# Substitutions in a minibinder designed against a nonstructural protein

The target is a nonstructural protein, possibly a single domain of it.

Target sequence: MIHYQFSIYDSKAGAYLPPFILPREEMAIRTFGDCINATDHQFSLHPEDYTLFRLGTWDDETARFTPEANGPHPVGNGVEFIRHQSPDYDHAAETSQDPKLETFSHEPSVLTSATGSNSTE

Starting binder sequence: QSEREYLEQWMRSLYQLIEENGFNDLLEKFERFMKKAEGSDDYPEGFRRMLDFQAEYERKLKQ

Predicted complex (target, then binder):
């Protein structure tokens, strides 16, 4: 089975946080987005400082790690994950054609098929 | 291959990093979290907490 490896870059610390493995990018996107929008999470205090990266794949049958061809791939900066739920802006027209629908432009999710997709905000 | 298996593998990995670096106060907090996570099916919350702990770990590394 192929697994995906991710990390978070902290631009103020100048470092990538420890990597983690999930079955699909959509789970990493959802988890990171929840962190950015949480009430009491370090990422929500300064979303601009944190960027979600996809590092590569890991094959649990061979223990082979295959890095992204061009190095760590930026999935998105924390500011891109901020959810706007203000009562002052209650019309949903701008959410329908949001480019965030293209969460898989170059990296096909052929790995694990089972997760809930992290649809755009 | 389940969300539980991913969370448990992630927790073991970070536990080892915290322990090897001797961050004892963080280790205690993380052990309490791991015990709560063992009895919980709230995997989105577990994953979110893991990223918070990893940020705290990195902050201690930079001290």
């Amino acid at each position: 089975m192929i697994h995906y490896q991710f990390s978070i870059y902290d631009s103020k610390a100048g470092a990538y946080l420890p990597p983690f493995i999930l079955p699909r990018e959509e789970m990493a996107i959802r988890t990171f987005g929840d962190c950015i929008n949480a009430t009491d999470h370090q990422f929500s205090l300064h979303p601009e400082d944190y960027t979600l990266f996809r590092l590569g794949t890991w094959d649990d049958e061979t223990a082979r790690f295959t890095p992204e061809a061009n190095g760590p791939h930026p999935v998105g900066n924390g500011v891109e994950f901020i959810r706007h739920q203000s009562p002052d802006y209650d019309h949903a027209a701008e959410t329908s054609q949001d480019p965030k629908l293209e969460t898989f432009s170059h990296e096909p999710s052929v790995l694990t098929s089972a997760t809930g997709s992290n649809s755009t905000e | 291959q389940s969300e539980r298996e991913y969370l448990e593998q992630w927790m073991r990995s970070l536990y080892q990093l915290i322990e090897e670096n001797g961050f004892n106060d963080l280790l205690e907090k993380f052990e309490r979290f791991m015990k709560k996570a063992e009895g919980s099916d709230d995997y989105p919350e577990g994953f979110r907490r893991m990223l918070d702990f990893q940020a705290e770990y990195e902050r201690k590394l930079k001290q």

All structures and effects on binding described here come from computational prediction, not from laboratory measurement.

## Phe47 to Ser, Tyr57 to Lys and Glu58 to Trp

With these three substitutions in the binder's third helix, the modelled interaction gets far weaker. In the starting design, Phe47 rests against target Leu22, Met27 and Thr31, Tyr57 against target Pro18, and Glu58 against target Leu17. The mutant cannot be placed reliably on the target. Replacing aromatic rings with polar side chains may remove needed nonpolar surface, but the substitutions cannot be judged separately. The starting design remains the current lead.

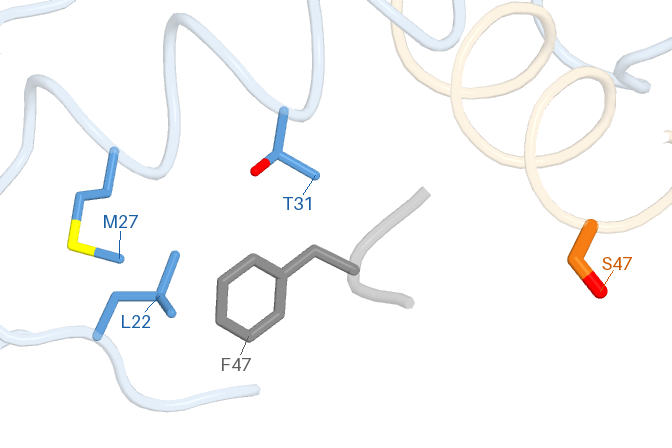
Phe47 to Ser, laid onto the earlier pose, with the old side chain in gray, the new one in orange and target Leu22, Met27 and Thr31 in blue. These views use one predicted model apiece and draw its polar contacts as dashes; the description keeps to bonds found in a majority of the models.

## Leu17 to Ile, Phe47 to Leu and Arg59 to Tyr

This mutant is inferior by the score and is set aside. In the binder's first helix, Ile17 loses the contact that leucine makes with target Pro18. Leu47 reaches only target Met27, and Tyr59 gives up the arginine's hydrogen bond to target Gln42. The binder shifts, and its Arg48 gains a salt bridge to target Asp34, which apparently does not offset the losses.

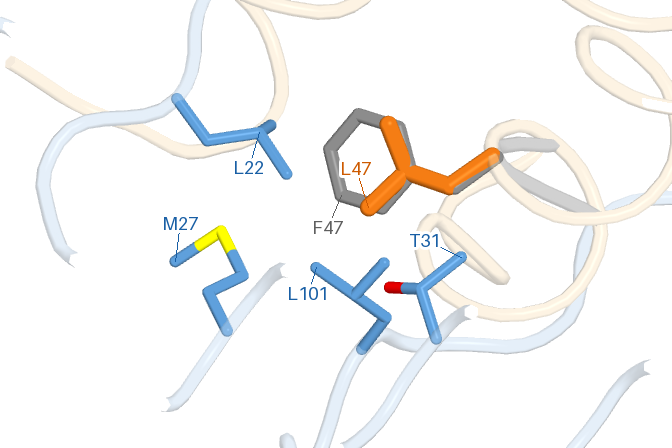
Phe47 to Leu, with the old binder laid onto the new pose, beside target Leu22, Met27, Thr31 and Leu101.

## Tyr6 to Lys, Pro44 to Tyr and Phe47 to Gln

The combination is predicted to be harmful and is dropped. Binder Tyr6, in the first helix, hydrogen-bonds to target His3 and lies against Ile21, Leu22 and Pro23, whereas lysine makes no lasting contact. Tyr44 adds target Met27 to the proline's contact with Arg30. Gln47 hydrogen-bonds to target Thr31 but leaves Leu22 and Met27. As the pose moves, binder Trp10 and Leu51 both come away from target Phe20, suggesting that the original rings help hold the helices in place.

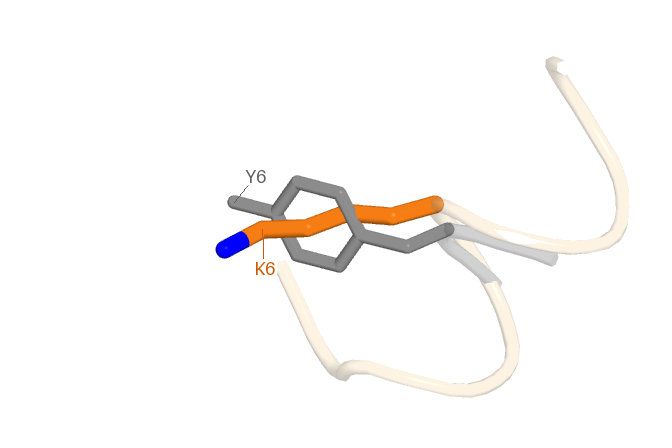
Tyr6 to Lys, with the old binder laid onto the new pose and no target residue near enough to draw.

## Gln54 to Phe and Glu56 to Lys

The modelled interaction becomes much weaker, and the current lead stands. Binder Gln54, in the third helix, touches target Pro18 and hydrogen-bonds to its backbone, while Glu56 only grazes target Gln42. The mutant has no dependable pose. A rigid ring may fit poorly at position 54, although the charge reversal at 56 could also contribute.

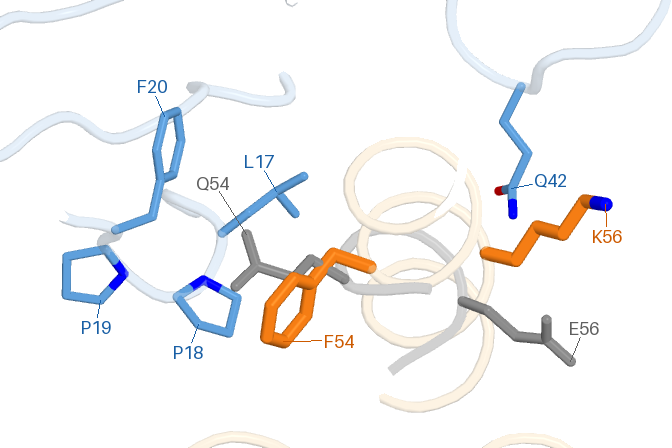
Gln54 to Phe and Glu56 to Lys, laid onto the earlier pose, near target Leu17, Pro18, Pro19, Phe20 and Gln42.

## Gln9 to His and Leu51 to Phe

By the score, this pair is far inferior, and neither substitution is kept. Binder Gln9, in the first helix, has no consistent partner, but Leu51 in the third sits in a largely hydrophobic patch formed by target Phe20, Thr31, Cys35 and Phe43. The binding mode becomes uncertain. Crowding by the larger phenylalanine is plausible, though an effect of His9 cannot be excluded.

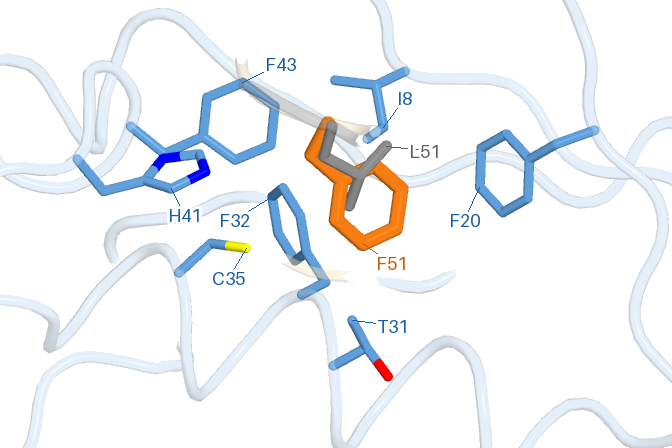
Leu51 to Phe among target Ile8, Phe20, Thr31, Phe32, Cys35, His41 and Phe43.

## Trp10 to Asn and Arg59 to Thr

The modelled interaction gets stronger, and this mutant becomes the current lead. Asn10, in the binder's first helix, keeps the tryptophan's contact with target Phe20 and adds a hydrogen bond to the backbone of Ile21. A small amide is well suited to pairing with the exposed backbone of a strand. Thr59 only brushes target Gln42, losing the arginine's hydrogen bond.

Elsewhere, binder Gln9 reaches target Ile21 and Leu51 reaches target Ile8, while Phe47 leaves target Thr31 and Asp52 loses its backbone hydrogen bond to target His41. Asn10 offers a likely explanation for the gain, but it is not tested alone.

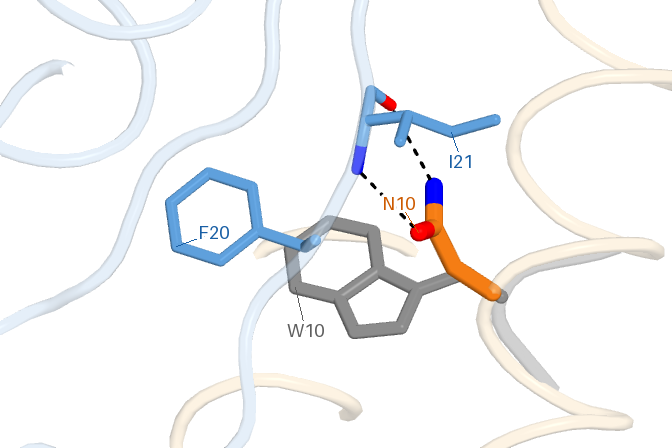
Trp10 to Asn beside target Phe20 and Ile21.

## Phe47 to Tyr, Gln54 to Lys and Glu56 to Gln

Together these are predicted to be harmful, so the current lead is unchanged. Tyr47 holds target Leu22 and regains Thr31. Lys54 spreads across target Leu17, Pro18 and Phe20 and hydrogen-bonds to the backbone of Pro18 and Pro19. Gln56, like the glutamate, hardly meets the target. These local gains do not explain the result. The cost may lie elsewhere, since binder Asp52 loses its hydrogen bonds to target Gln42 and Gln9 parts from target Ile21.

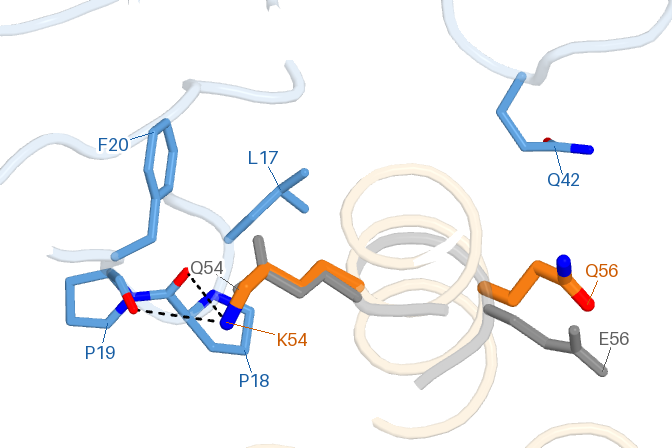
Gln54 to Lys and Glu56 to Gln near target Leu17, Pro18, Pro19, Phe20 and Gln42.

## Gln54 to Arg

On its own, this substitution makes the modelled interaction far stronger and enters the current lead. Glutamine engages only target Pro18, whereas arginine hydrogen-bonds to the backbone of Pro18 and Pro19 and also lies against Phe20. Binder Glu58 gains a contact with target Ala15.

Proline-rich segments tend to leave backbone carbonyls available, and arginine probably suits this one by pairing a long, flexible stem with a head rich in hydrogen-bond donors. Lysine makes similar contacts in the preceding mutant, so either its companion substitutions mask a benefit or arginine fits better.

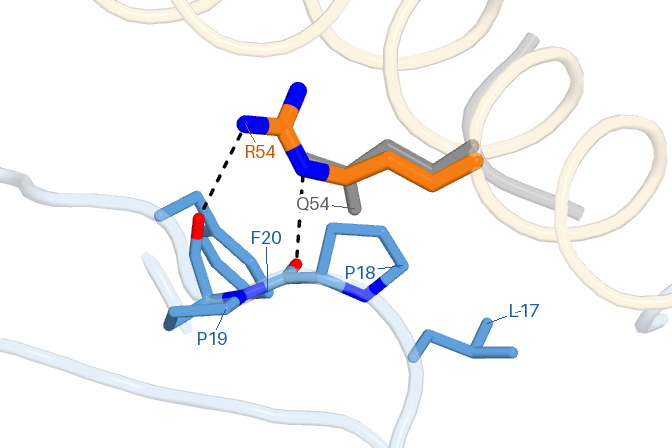
Gln54 to Arg beside target Leu17, Pro18, Pro19 and Phe20.

## Leu51 to Phe

Tested alone, phenylalanine at binder position 51 is inferior by the score, and leucine stays. The ring retains the contacts with target Ile8, Phe20, Cys35 and Phe43 and adds Thr31, which binder Phe47 now also touches. The added contacts do not account for the decline. Together with the earlier mutant carrying Phe51, the result suggests that this patch accommodates leucine's size and shape better.

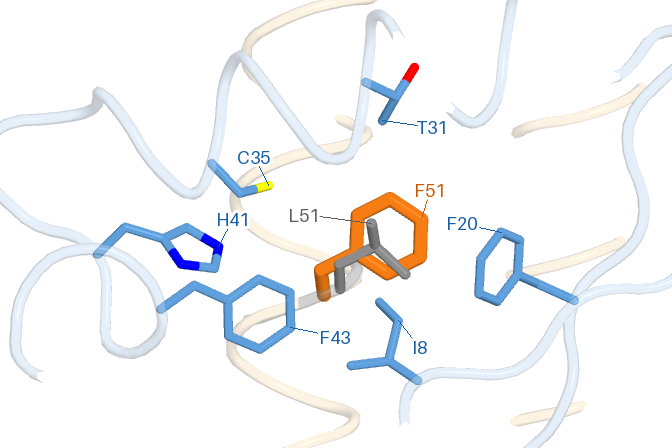
Leu51 to Phe among target Ile8, Phe20, Thr31, Cys35, His41 and Phe43.

## Leu14 to Ile

This exchange in the binder's first helix is predicted to be harmless, with no clear benefit, and is not adopted. Isoleucine settles against target Pro18, which leucine only skims, and binder Met50 moves onto target Phe20. Binder Asp52, however, loses a hydrogen bond to target Gln42, so gains and losses may cancel.

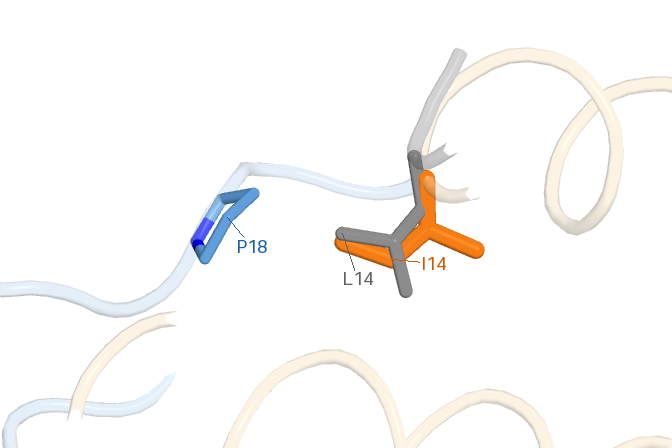
Leu14 to Ile beside target Pro18.

## Met50 to Phe

The substitution is predicted to be very harmful and is discarded. Met50, in the binder's third helix, makes only slight contact with target Phe20, yet the mutant yields no trustworthy complex. So marginal a contact cannot readily explain this. The rigid ring may crowd the interface or disturb the binder's own helices.

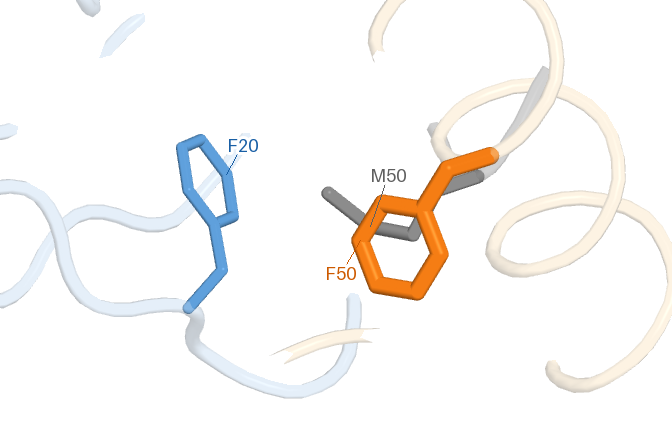
Met50 to Phe beside target Phe20.

## Arg48 to Met, Arg54 to Leu and Glu58 to Gln

The modelled interaction is about as strong as before, and the current lead is retained. Met48 gives up the salt bridge to target Asp34 but lies along Asp34, Cys35, Ala38 and His41, keeping the backbone hydrogen bond to His41. Leu54 loses the arginine's hydrogen bonds but covers target Leu17, Pro18 and Phe20. Gln58 preserves the contacts with target Ala15 and Leu17, and binder Glu3 gains a salt bridge to target Arg30. Nonpolar contact seems able to stand in for the arginines' polar bonds, at least in this combination.

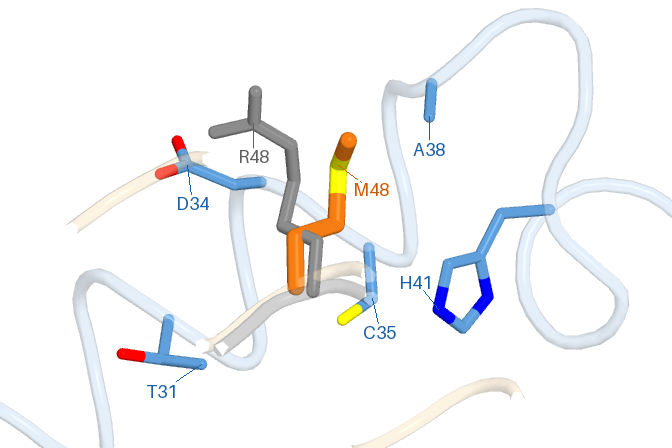
Arg48 to Met near target Thr31, Asp34, Cys35, Ala38 and His41.

## Asn10 to Trp, Arg54 to Gly and Glu58 to Tyr

The score places this mutant far below the current lead, which is kept. Trp10 still touches target Phe20 but forfeits the hydrogen bond to the Ile21 backbone. Gly54, lacking a side chain, scarcely reaches target Pro18 and may also destabilize its helix. Tyr58 adds target Ala13 to the contacts with Ala15 and Leu17. The drop probably reflects the weakened hold on the target segment from Pro18 to Ile21.

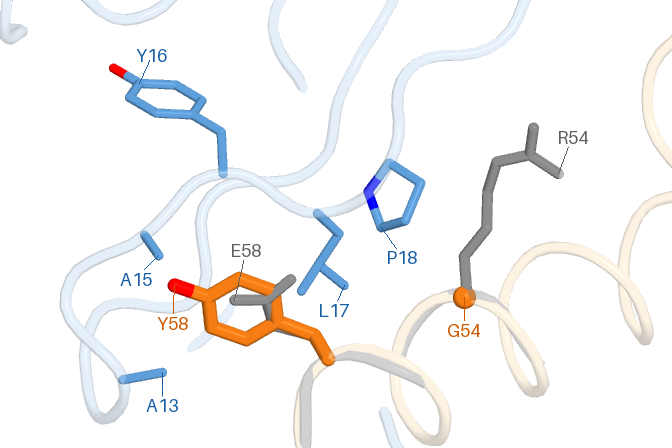
Glu58 to Tyr and Arg54 to Gly, with the old binder laid onto the new pose, near target Ala13, Ala15, Tyr16, Leu17 and Pro18.

## Glu3 to Lys and Asn10 to His

A much weaker modelled interaction follows, and the pair is rejected. In the current lead, binder Glu3 touches target Met27, and Asn10 engages target Phe20 and the Ile21 backbone. No convincing pose emerges for the mutant. Lysine might be repelled by nearby target Arg30, and histidine might not reproduce the asparagine's hydrogen-bond geometry, but neither idea is tested separately.

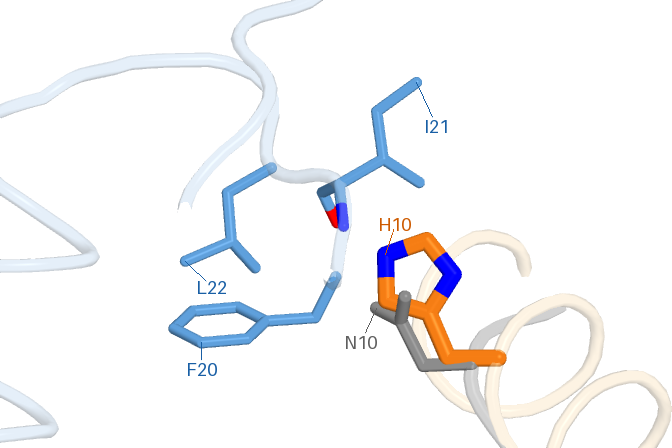
Asn10 to His, laid onto the earlier pose, near target Phe20, Ile21 and Leu22.

## Arg48 to Gln, Glu56 to Pro and Glu58 to His

These substitutions are predicted to be severely harmful and are not carried forward. Binder Arg48 normally engages target Asp34, Cys35 and His41, Glu58 touches target Ala15 and Leu17, and Glu56 is peripheral. The mutant's placement is unresolved. Since an earlier mutant tolerates losing both Arg48 and Glu58, proline is a natural suspect: it lacks the backbone amide hydrogen needed to continue the helix.

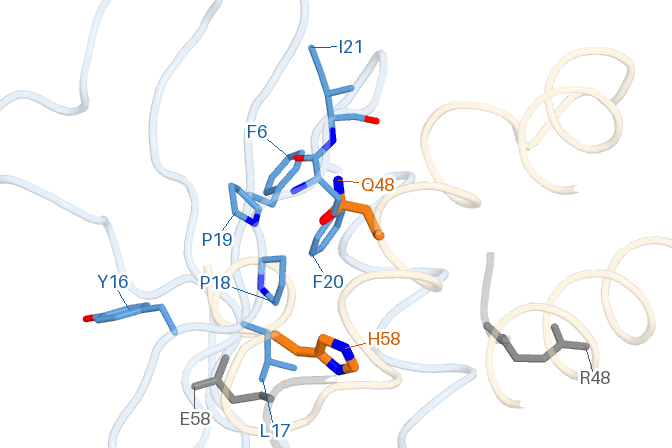
Arg48 to Gln and Glu58 to His, laid onto the earlier pose, with target Phe6 and Tyr16 through Ile21.

## Arg12 to Asn, Ala55 to Leu and Glu58 to Thr

This mutant is superior by the score and becomes the current lead. In the binder's third helix, Ala55 falls just short of target Leu17, Gln42 and Phe43, while leucine fits against all of them and Tyr50. Thr58 keeps target Leu17 but releases Ala15, and position 12 in the first helix has no stable target contact either way.

Binder Arg54 also gains target Leu17, although Asp52 loses a backbone hydrogen bond to target Gln42 and Glu45 approaches the like-charged target Asp40. Filling the largely nonpolar space around position 55 is the likeliest benefit, though it is not isolated.

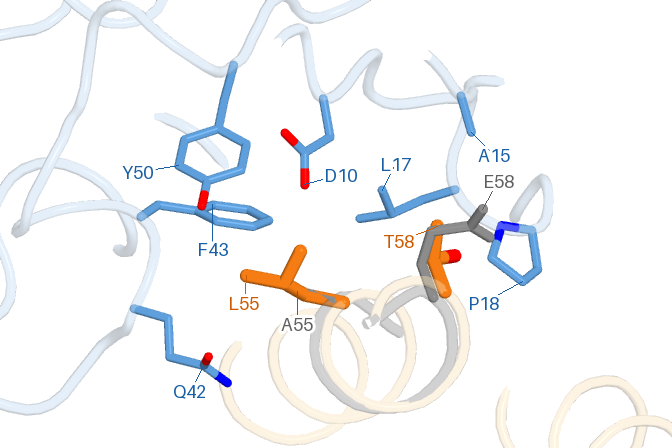
Glu58 to Thr and Ala55 to Leu near target Asp10, Ala15, Leu17, Pro18, Gln42, Phe43 and Tyr50.

## Arg54 to Tyr and Leu55 to Phe

The modelled interaction weakens sharply, leaving the current lead in place. Tyr54 still covers target Leu17, Pro18 and Phe20 but makes no backbone hydrogen bonds. Phe55 keeps target Gln42 and Tyr50 while losing Leu17 and Phe43, and binder Asp52 loses a hydrogen bond to target Gln42. Because Leu54 is tolerated earlier without hydrogen bonds, poor fit of one or both rings seems a better explanation than the loss of the arginine's bonds alone.

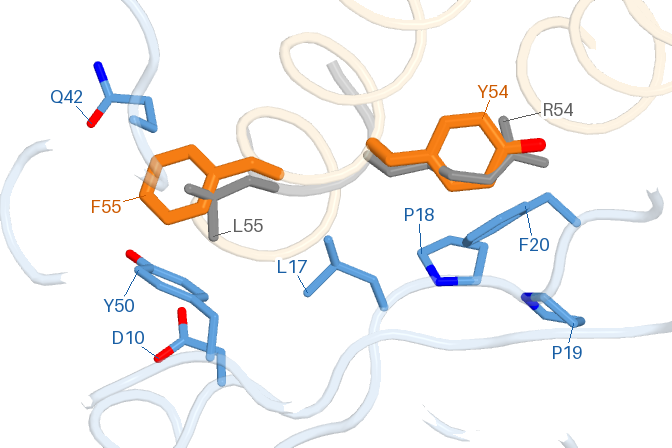
Leu55 to Phe and Arg54 to Tyr near target Asp10, Leu17, Pro18, Pro19, Phe20, Gln42 and Tyr50.

## The final design and what the target wants

The best design carries Trp10 to Asn, Arg12 to Asn, Gln54 to Arg, Ala55 to Leu, Glu58 to Thr and Arg59 to Thr. It is far superior to the starting design by the score, and its interface is predicted with confidence.

Final binder sequence: QSEREYLEQNMNSLYQLIEENGFNDLLEKFERFMKKAEGSDDYPEGFRRMLDFRLEYTTKLKQ

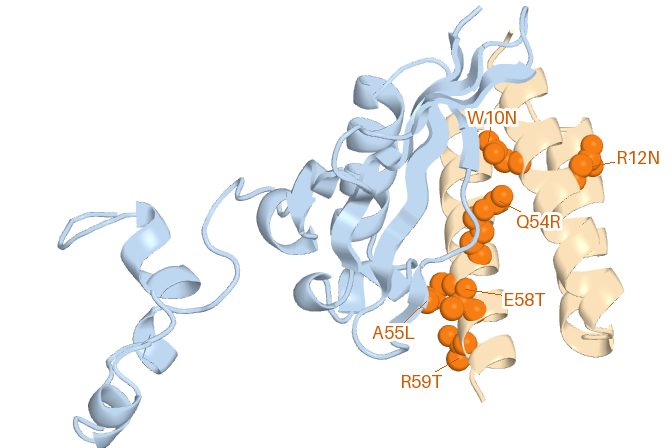
The whole final complex, with the target in pale blue, the binder in pale orange and side chains that differ from the start as orange spheres.

The predictions favor a binder that grips the target segment from Leu17 to Ile21 through both nonpolar contact and backbone hydrogen bonds. Arginine at binder position 54 has the clearest support, although leucine is tolerated in one combination. A small amide at position 10 appears to suit the Ile21 backbone. Leucines at 51 and 55 are favored for the hydrophobic surface formed by target Ile8, Leu17, Phe20, Cys35, Phe43 and Tyr50.

The models also favor keeping binder Tyr6 near target His3 and Phe47 against target Leu22 and Met27, although both are replaced only alongside other substitutions. Binder Asp52 supplies hydrogen bonds to target Gln42, and position 48 appears to accept a long side chain, arginine or methionine, beside target Asp34 and Cys35. In the final model, binder Glu3, Arg48 and Arg49 form salt bridges with target Arg30, Asp34 and Asp40, respectively.

The predictions disfavor phenylalanine at binder positions 50 and 51, each tested alone. On evidence from combined substitutions only, they also disfavor aromatic rings at 54 and 55, and glycine at 54 or proline at 56 within the third helix. A larger side chain that touches more of this target does not necessarily improve predicted binding.